# Mutating a nanobody against a Dickeya DUF6678 protein

The target is a DUF6678 family protein from Dickeya, possibly a single domain of it: MNNTKWNEIRQVMVNMPSPPLWKTTALNGYESAPDGEWFYHFNEGGYSDIQYLDVLTNSPEQHAVIGKILSAIHLPGVETPTGYRIFGYADSASSISYL

The starting nanobody, numbered sequentially along its chain: EVQLVESGGGLVQAGGSLGLSCSASGLISEILIMGWYRQAPGKQREFVARIFGNGYTSYADTVKGRFTISRDNAKNTVYLQMNSLKPEDTAVYYCSSLLFTGDYYWGQGTLVTVSS

Structure prediction before any mutation:
Amino acid sequence: MNNTKWNEIRQVMVNMPSPPLWKTTALNGYESAPDGEWFYHFNEGGYSDIQYLDVLTNSPEQHAVIGKILSAIHLPGVETPTGYRIFGYADSASSISYL
Amino acid sequence: EVQLVESGGGLVQAGGSLGLSCSASGLISEILIMGWYRQAPGKQREFVARIFGNGYTSYADTVKGRFTISRDNAKNTVYLQMNSLKPEDTAVYYCSSLLFTGDYYWGQGTLVTVSS
């Protein structure tokens, strides 16, 4: 996923009244702790090492709202039991799932 | 609820330019994203451009370098400047807004016809 799409996610979350928590898994397998800070922390160090981003929703209402928003900006990802997973890199070029 | 009214559509020759505007009213303080989509006859509606609350913009690849989205916050109006128009840009152009609630609102559309 290119930097423009990562920046779209960041801008959405920064401007929300009550944004969800997030965590990333890096290409080397490092997992961040859950974080609520999208302006500085999410942008820190760039986006190139992100294998995937987990957007963590904490209620059915937040889950529904976040799903609509992420679908609107057309991101490669899947719905998960705890929120949404956004792919930085695809496992297979022929098997890209979009929200 | 948000109401969106587009204007500026019309007939223009290939290579020409046209500016669209979209006036927003209602619950405008809840708007997260404003944007433009278009739908040609027999085709699905496609994304053209969007602008975020902080002024960040993004474009479909097919219009990059030719179209510019901008906003006047004082007038609650979003603009689409279309340059170097091609016949394949012929479509009904729809203004959209996405609210913090996840709700989407659409204008009635404005027809742009690009003649060769």
């Amino acid at each position: 996923m290119n930097n423009t799409k990562w920046n779209e996610i960041r801008q959405v979350m920064v401007n929300m009244p009550s944004p969800p928590l997030w965590k990333t898994t890096a290409l080397n397998g490092y997992e961040s702790a859950p974080d609520g800070e999208w302006f500085y922390h999410f942008n820190e160090g760039g986006y190139s090492d992100i294998q995937y981003l987990d957007v963590l929703t904490n209620s059915p209402e937040q889950h529904a709202v976040i799903g609509k928003i992420l679908s609107a900006i057309h991101l490669p990802g899947v719905e998960t039991p705890t929120g949404y997973r956004i792919f930085g890199y695809a496992d297979s070029a022929s098997s890209i799932s979009y929200l | 609820e948000v109401q969106l009214v587009e204007s500026g559509g019309g007939l223009v020759q290939a290579g020409g330019s046209l500016g669209l505007s979209c006036s927003a009213s209602g619950l405008i303080s809840e708007i997260l994203i404003m944007g433009w989509y278009r739908q040609a006859p027999g085709k699905q509606r496609e994304f053209v451009a969007r602008i975020f609350g902080n002024g960040y913009t993004s474009y479909a690849d097919t219009v990059k370098g030719r179209f510019t989205i901008s906003r006047d916050n004082a007038k609650n109006t979003v603009y689409l400047q279309m340059n170097s128009l091609k016949p394949e840009d012929t479509a009904v152009y729809y203004c959209s807004s996405l609210l913090f609630t996840g709700d989407y609102y659409w204008g009635q559309g404005t027809l742009v016809t690009v003649s060769s």

Every structure and binding outcome described here was computed, not measured.

1. L32Y/R50V on the target: a probable large impairment. In the starting design, Leu32 in CDR1 rested against the target's Val12, Asn15 and Ile69, while Arg50 in CDR2 formed a salt bridge with Glu8 and lay against Ile73. The mutant could not be placed reliably on the target. Tyrosine may have been too bulky, and valine cannot form a salt bridge, but their effects were not separated. The starting sequence remained the working design.

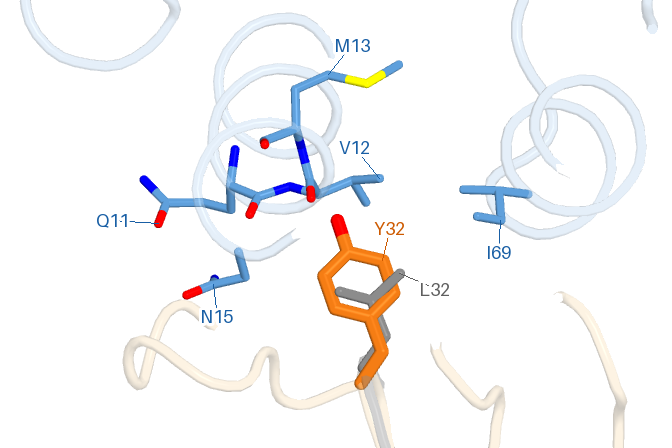
L32Y laid onto the earlier pose near the target's Val12, Asn15 and Ile69, with the old side chain gray, the new one orange and target residues blue. Throughout, dashed lines are the polar contacts of just the one model drawn; the description keeps to bonds found in a majority of the models.

2. L32F/R50G vs. the working design: predicted to be much weaker. Again no trustworthy binding mode emerged. Phenylalanine kept position 32 hydrophobic but put a rigid ring where leucine had fitted, and glycine removed the side chain that had paired with the target's Glu8. Either could explain the loss, and neither was kept.

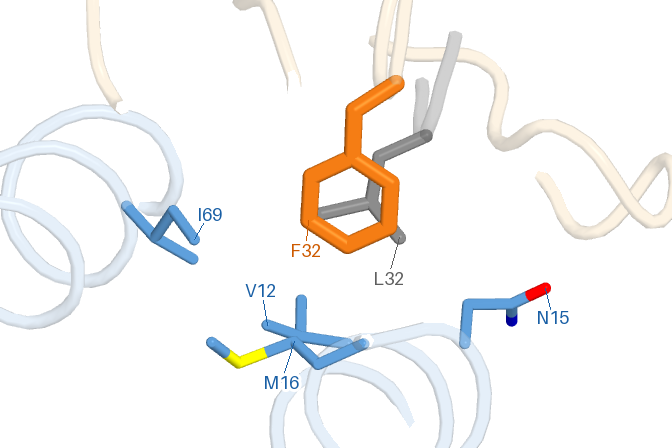
L32F beside the target's Val12, Asn15, Met16 and Ile69.

3. With L32P/Y56S in place, the binder plausibly bound the target far worse, by prediction. Tyr56 in CDR2 had lain along the target's helical Asn7 and Gln11, a surface serine is probably too small to cover. Proline may also have distorted CDR1. The mutant's position on the target was uncertain, and it was dropped.

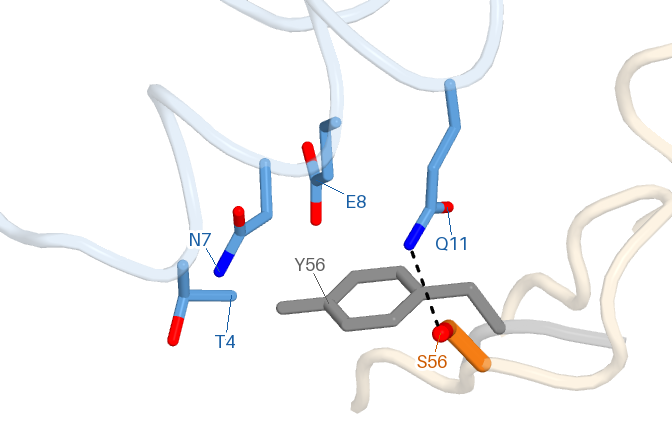
Y56S near the target's Thr4, Asn7, Glu8 and Gln11.

4. When L98M/F100M was introduced into the working design, predicted binding was weakened. In CDR3, Leu98 had nestled against the target's Ile69 and Ala72, and Phe100 against Pro17 in a loop. Methionine is hydrophobic too, but its flexible chain may have fitted these surfaces less well. No dependable structure was available to check this, and both mutations were discarded.

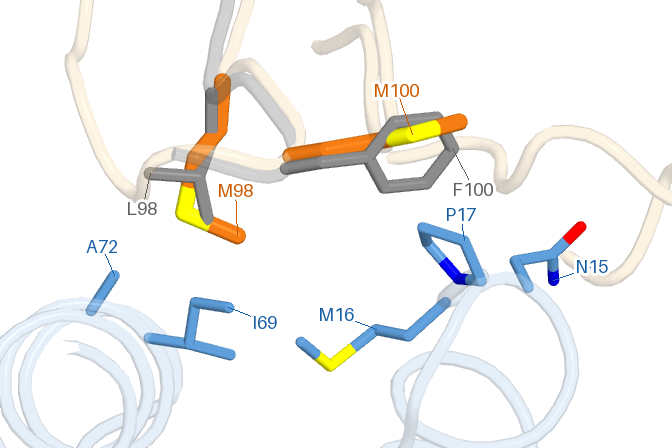
L98M/F100M near the target's Met16, Pro17, Ile69 and Ala72.

5. The T101N mutant was predicted to engage the target more strongly than the working design did. Thr101 in CDR3 had only grazed the target's Val65, and asparagine brushed both Val65 and Lys68. Elsewhere, the binder's Arg50 settled against Glu8 and its Tyr56 drew away from Asn7. These small shifts do not clearly explain the gain. T101N joined the working design.

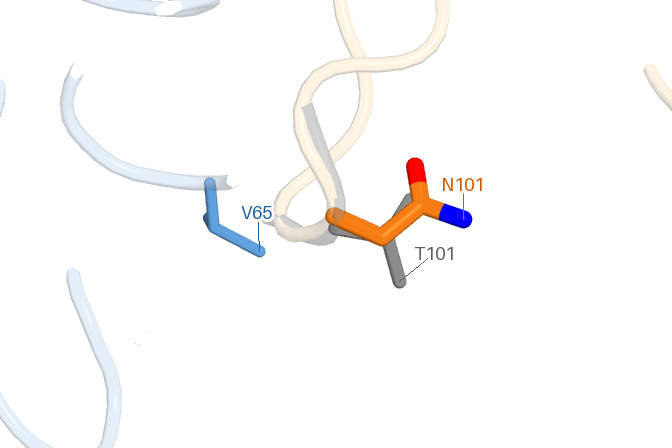
T101N next to the target's Val65.

6. Consider F52I/F100L. Relative to the working design, predicted affinity was raised. Both aliphatic side chains kept the partners of the rings they replaced: the target's Glu8, Gln11 and Val12 for position 52 in CDR2, and Met16 and Pro17 for position 100. Around them, the binder's Leu32 traded Asn15 for Val12, and Tyr56 regained Asn7. Arg50 eased off Glu8 and hydrogen-bonded to the backbone of Ala72, while Asn54 lost its hydrogen bond to Gln11. The smaller residues may have let the binder seat differently. Both were carried forward.

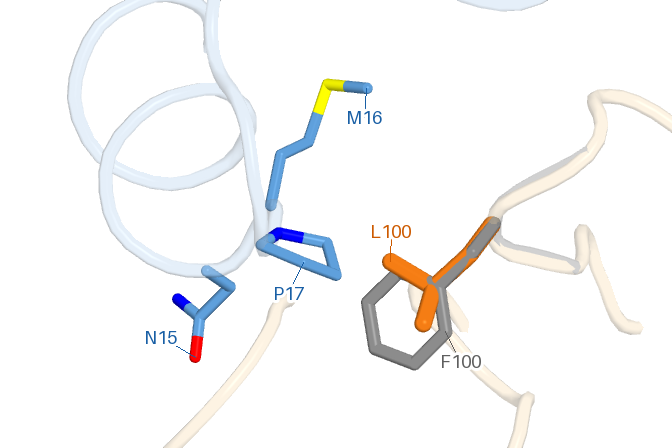
F100L against the target's Asn15, Met16 and Pro17.

7. I52F on the target: a probable impairment. The restored ring met the same target residues as isoleucine, Glu8, Gln11 and Val12. The binder's Asn54 recovered its bond to Gln11 and Leu32 moved from Val12 back to Asn15, but Arg50 lost its bond to Ala72 and Tyr56 came off Glu8. This single reversal suggests that isoleucine allowed better seating in this background, so Ile52 stayed.

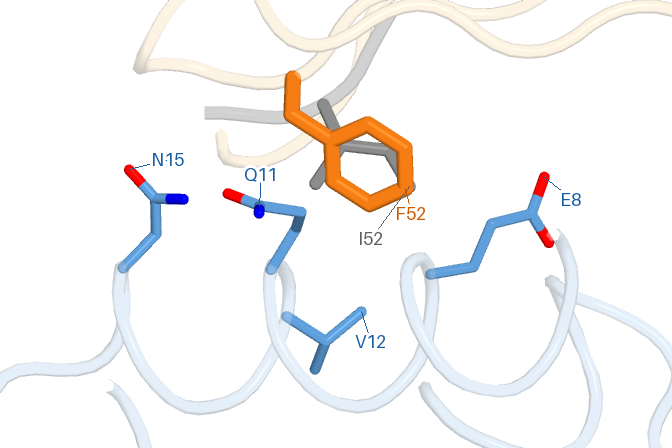
I52F among the target's Glu8, Gln11, Val12 and Asn15.

8. Y56N/L98F/L100V vs. the working design: predicted to be far weaker. Asparagine removed the ring covering the target's Asn7, Glu8 and Gln11, phenylalanine added bulk at Ile69 and Ala72, and valine shortened the reach toward Met16 and Pro17. The complex could not be modelled with confidence, leaving the cause unresolved. None was kept.

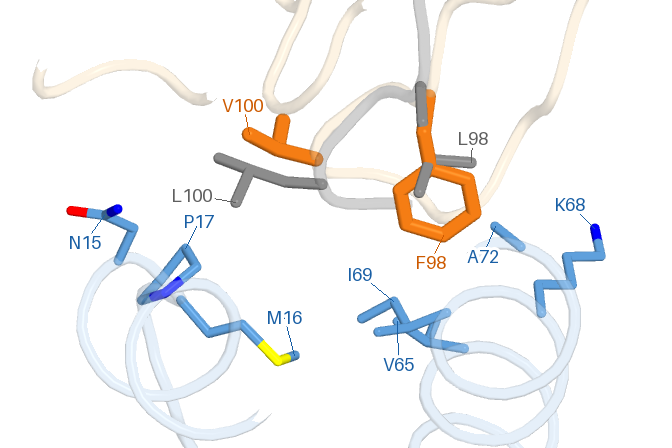
L98F/L100V near the target's Met16, Pro17, Ile69 and Ala72.

9. With G53M in place, the binder plausibly bound the target worse, according to the prediction. Gly53 in CDR2 had scarcely reached the target's Asn15, whereas methionine lay against it. The binder's Asn54 also gained contact with Asn15 and a hydrogen bond to Gln11, but Leu32 lost Val12. In this background, the new contacts with polar residues may not have repaid the lost hydrophobic one. The working design kept Gly53.

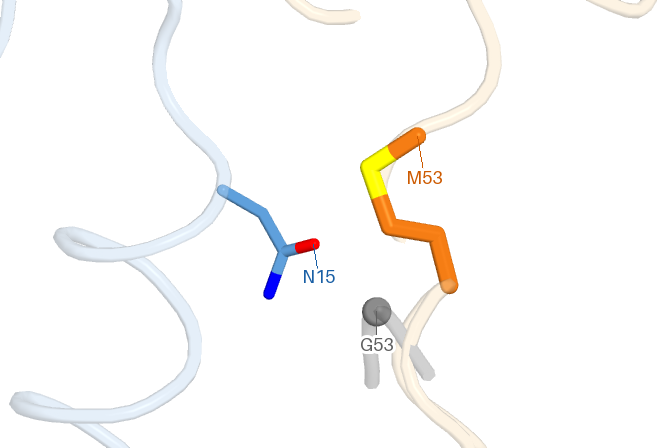
G53M beside the target's Asn15.

10. When I52F/G53M/Y104L was introduced into the working design, predicted binding was improved. Phe52 kept the contacts with the target's Glu8, Gln11 and Val12. Met53, Asn54 and Leu32 gathered around the target's Asn15, and Asn54 hydrogen-bonded to Gln11. In CDR3, Tyr104 had rested on Ala72, but leucine found no stable partner. The binder also gave up Arg50's bond to Ala72, Tyr56's contact with Glu8 and Leu100's with Pro17. I52F and G53M had each hurt alone, so either they suited each other or Y104L changed the balance. Y104L was never tested alone, which leaves the question open. All three entered the working design.

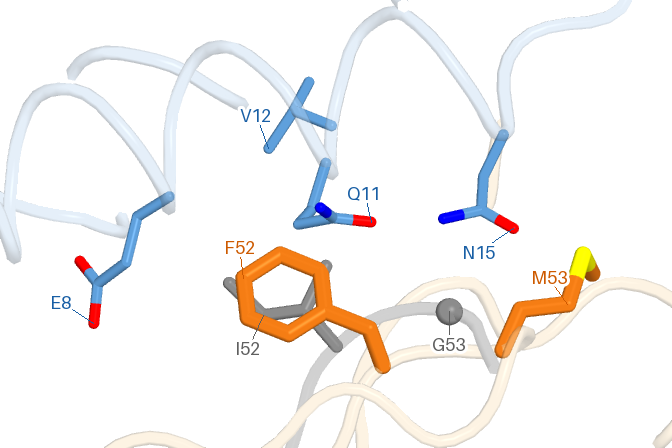
I52F/G53M along the target's Glu8, Gln11, Val12 and Asn15.

11. The I28T/N101T mutant was predicted to engage the target about as strongly as the working design did. Position 28 in CDR1 made no lasting contact with either side chain, and threonine at 101 skimmed the target's Val65 and Lys68 just as asparagine had. The earlier advantage of Asn101 may therefore have depended on its background. The working design kept Ile28 and Asn101.

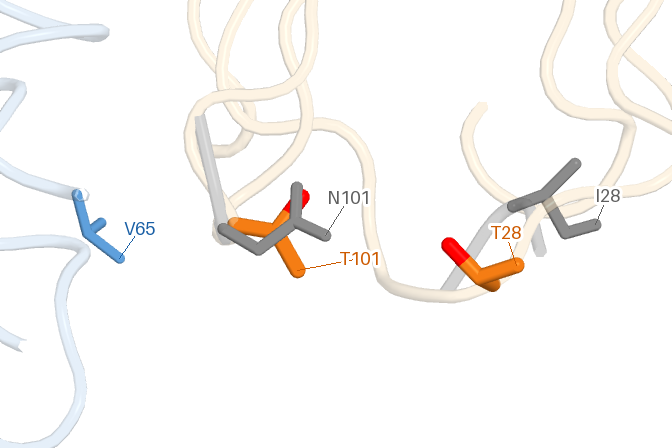
N101T and I28T, shown with the target's Val65.

12. Consider L32N/I33V/G102I. Relative to the working design, predicted affinity was sharply lowered, and no convincing complex formed. Asparagine put a polar group where Leu32 had met the target's Asn15 and hydrophobic Ile69. Ile33 in CDR1 had only skirted Val12 and Ile73. Gly102 in CDR3 had passed lightly over Val65, Lys68 and Ile69, perhaps leaving no room for isoleucine. All three were set aside.

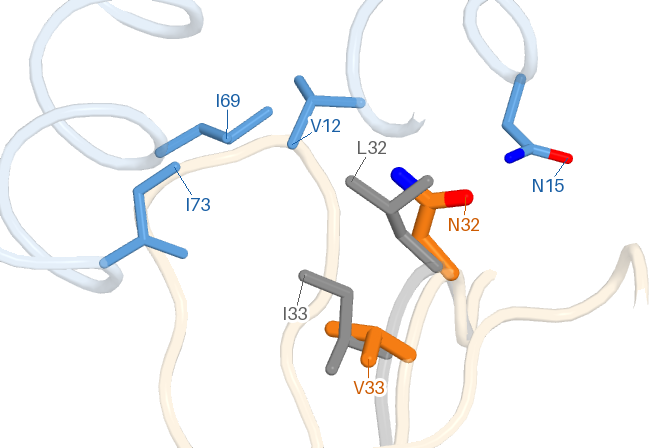
L32N/I33V laid onto the earlier pose near the target's Val12, Asn15, Ile69 and Ile73.

13. Y56R/G102A/D103S on the target: a probable severe impairment. Serine removed the charge with which Asp103 in CDR3 had paired with the target's Lys68. Arginine replaced the ring lying on Gln11, and alanine added a methyl group near Val65, Lys68 and Ile69. The lost salt bridge is a reasonable suspect, but the mutant had no reliable placement and no mutation was isolated. The working design was unchanged.

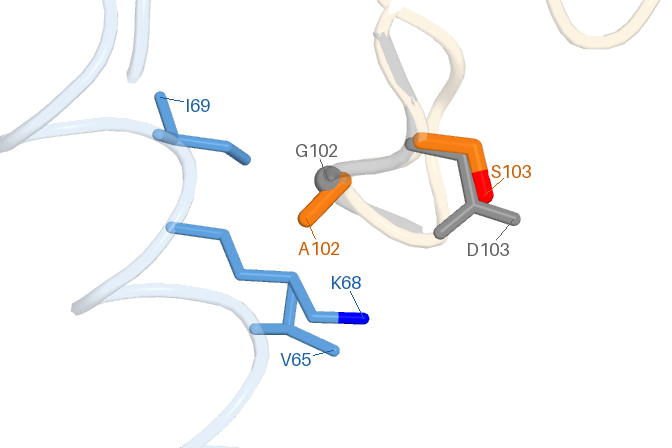
G102A/D103S laid onto the earlier pose near the target's Val65, Lys68 and Ile69.

14. I33M/S58G vs. the working design: predicted to be much weaker. Ser58 in CDR2 had sat against the target's Glu8 and hydrogen-bonded to it, whereas glycine hardly reached it. Met33 made firmer contact with Ile73 than isoleucine had, and the binder's Tyr56 gained a hydrogen bond to Asn7, while Asn54 slipped off Asn15. Losing a hydroxyl partner for the Glu8 carboxylate may have been costly, though the longer methionine could also have contributed. Neither was kept.

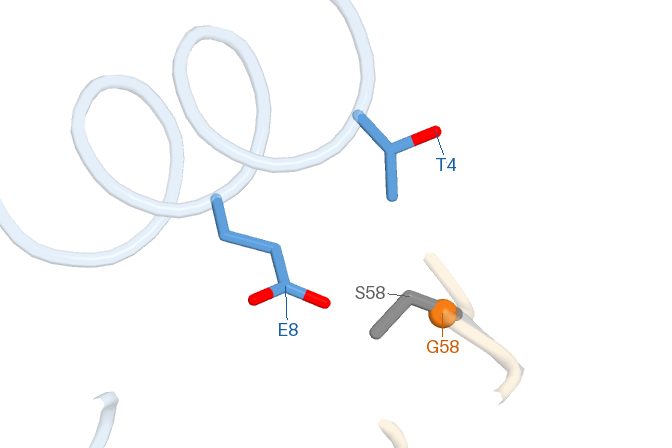
S58G near the target's Thr4 and Glu8.

15. With Y56F/L99I in place, the modelled binder plausibly bound the target worse. Tyr56 had rested only on the target's Gln11, and phenylalanine spread across Asn7 and Glu8 as well. Leu99 in CDR3 had brushed Ile69, but isoleucine made no steady contact. The binder's Leu32 also lost Ile69, and Asn54 lost its packing against Asn15. Wider coverage at position 56 apparently did not offset these losses, and the pair was dropped.

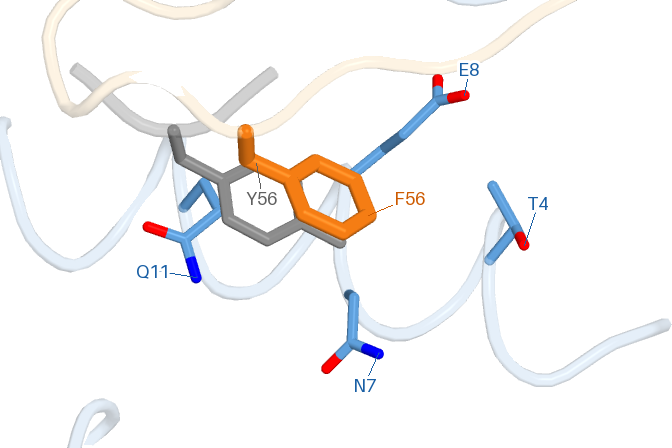
Y56F along the target's Thr4, Asn7, Glu8 and Gln11.

16. When F52Y/L99G was introduced into the working design, predicted binding was weakened. Tyr52 added a hydrogen bond to the target's Glu8 and stayed against Gln11, but lost the contact Phe52 had made with Val12. The binder's Tyr56 gained Glu8, and Gly99 grazed Ile69 as leucine had. Trading hydrophobic contact for a hydrogen bond may have been unfavorable, or glycine may have loosened CDR3. Neither was adopted.

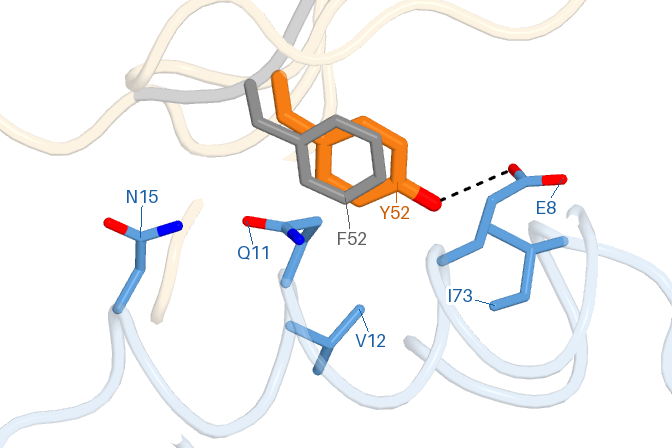
F52Y among the target's Glu8, Gln11, Val12, Asn15 and Ile73.

The best design overall was mutant 10, which differed from the start by G53M/F100L/T101N/Y104L. It was predicted to bind far better than the starting nanobody, with moderate confidence in the modelled interface.

Its sequence: EVQLVESGGGLVQAGGSLGLSCSASGLISEILIMGWYRQAPGKQREFVARIFMNGYTSYADTVKGRFTISRDNAKNTVYLQMNSLKPEDTAVYYCSSLLLNGDLYWGQGTLVTVSS

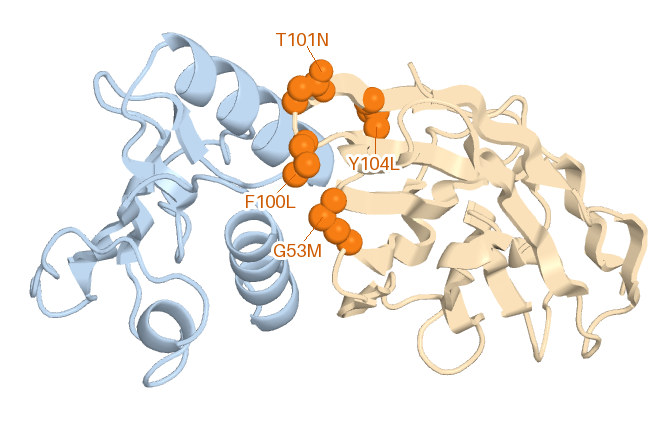
The final complex, with the target pale blue, the binder pale orange and side chains that differ from the start as orange spheres.

The predictions favor a binder that covers the target's helical hydrophobic patch and pairs with the charges beside it. Medium-sized aliphatic side chains suit the patch, with the binder's Leu32 on Ile69 and Leu98 on Ile69 and Ala72. Position 52 appears to need a nonpolar side chain that reaches the target's Val12: isoleucine was preferred with Gly53 and Tyr104, while phenylalanine served alongside Met53 and Leu104.

On the polar side, the favored arrangement meets the target's Glu8 with Arg50 and the Ser58 hydroxyl, and its Lys68 with Asp103. The binder's Tyr56 lies on Gln11, Asn54 hydrogen-bonds to Gln11 and Asn15, and Met53 rests against Asn15.

The predictions argue against aromatic, polar or proline replacements for the binder's Leu32, against removing its charged and hydroxyl partners for Glu8 and Lys68, and against replacing Tyr56 or Leu98 or enlarging Gly102. These warnings all come from combined mutations, so they are tentative for any one position. Added contacts alone did not guarantee stronger predicted binding, and mutations that hurt singly could still belong in a better combination.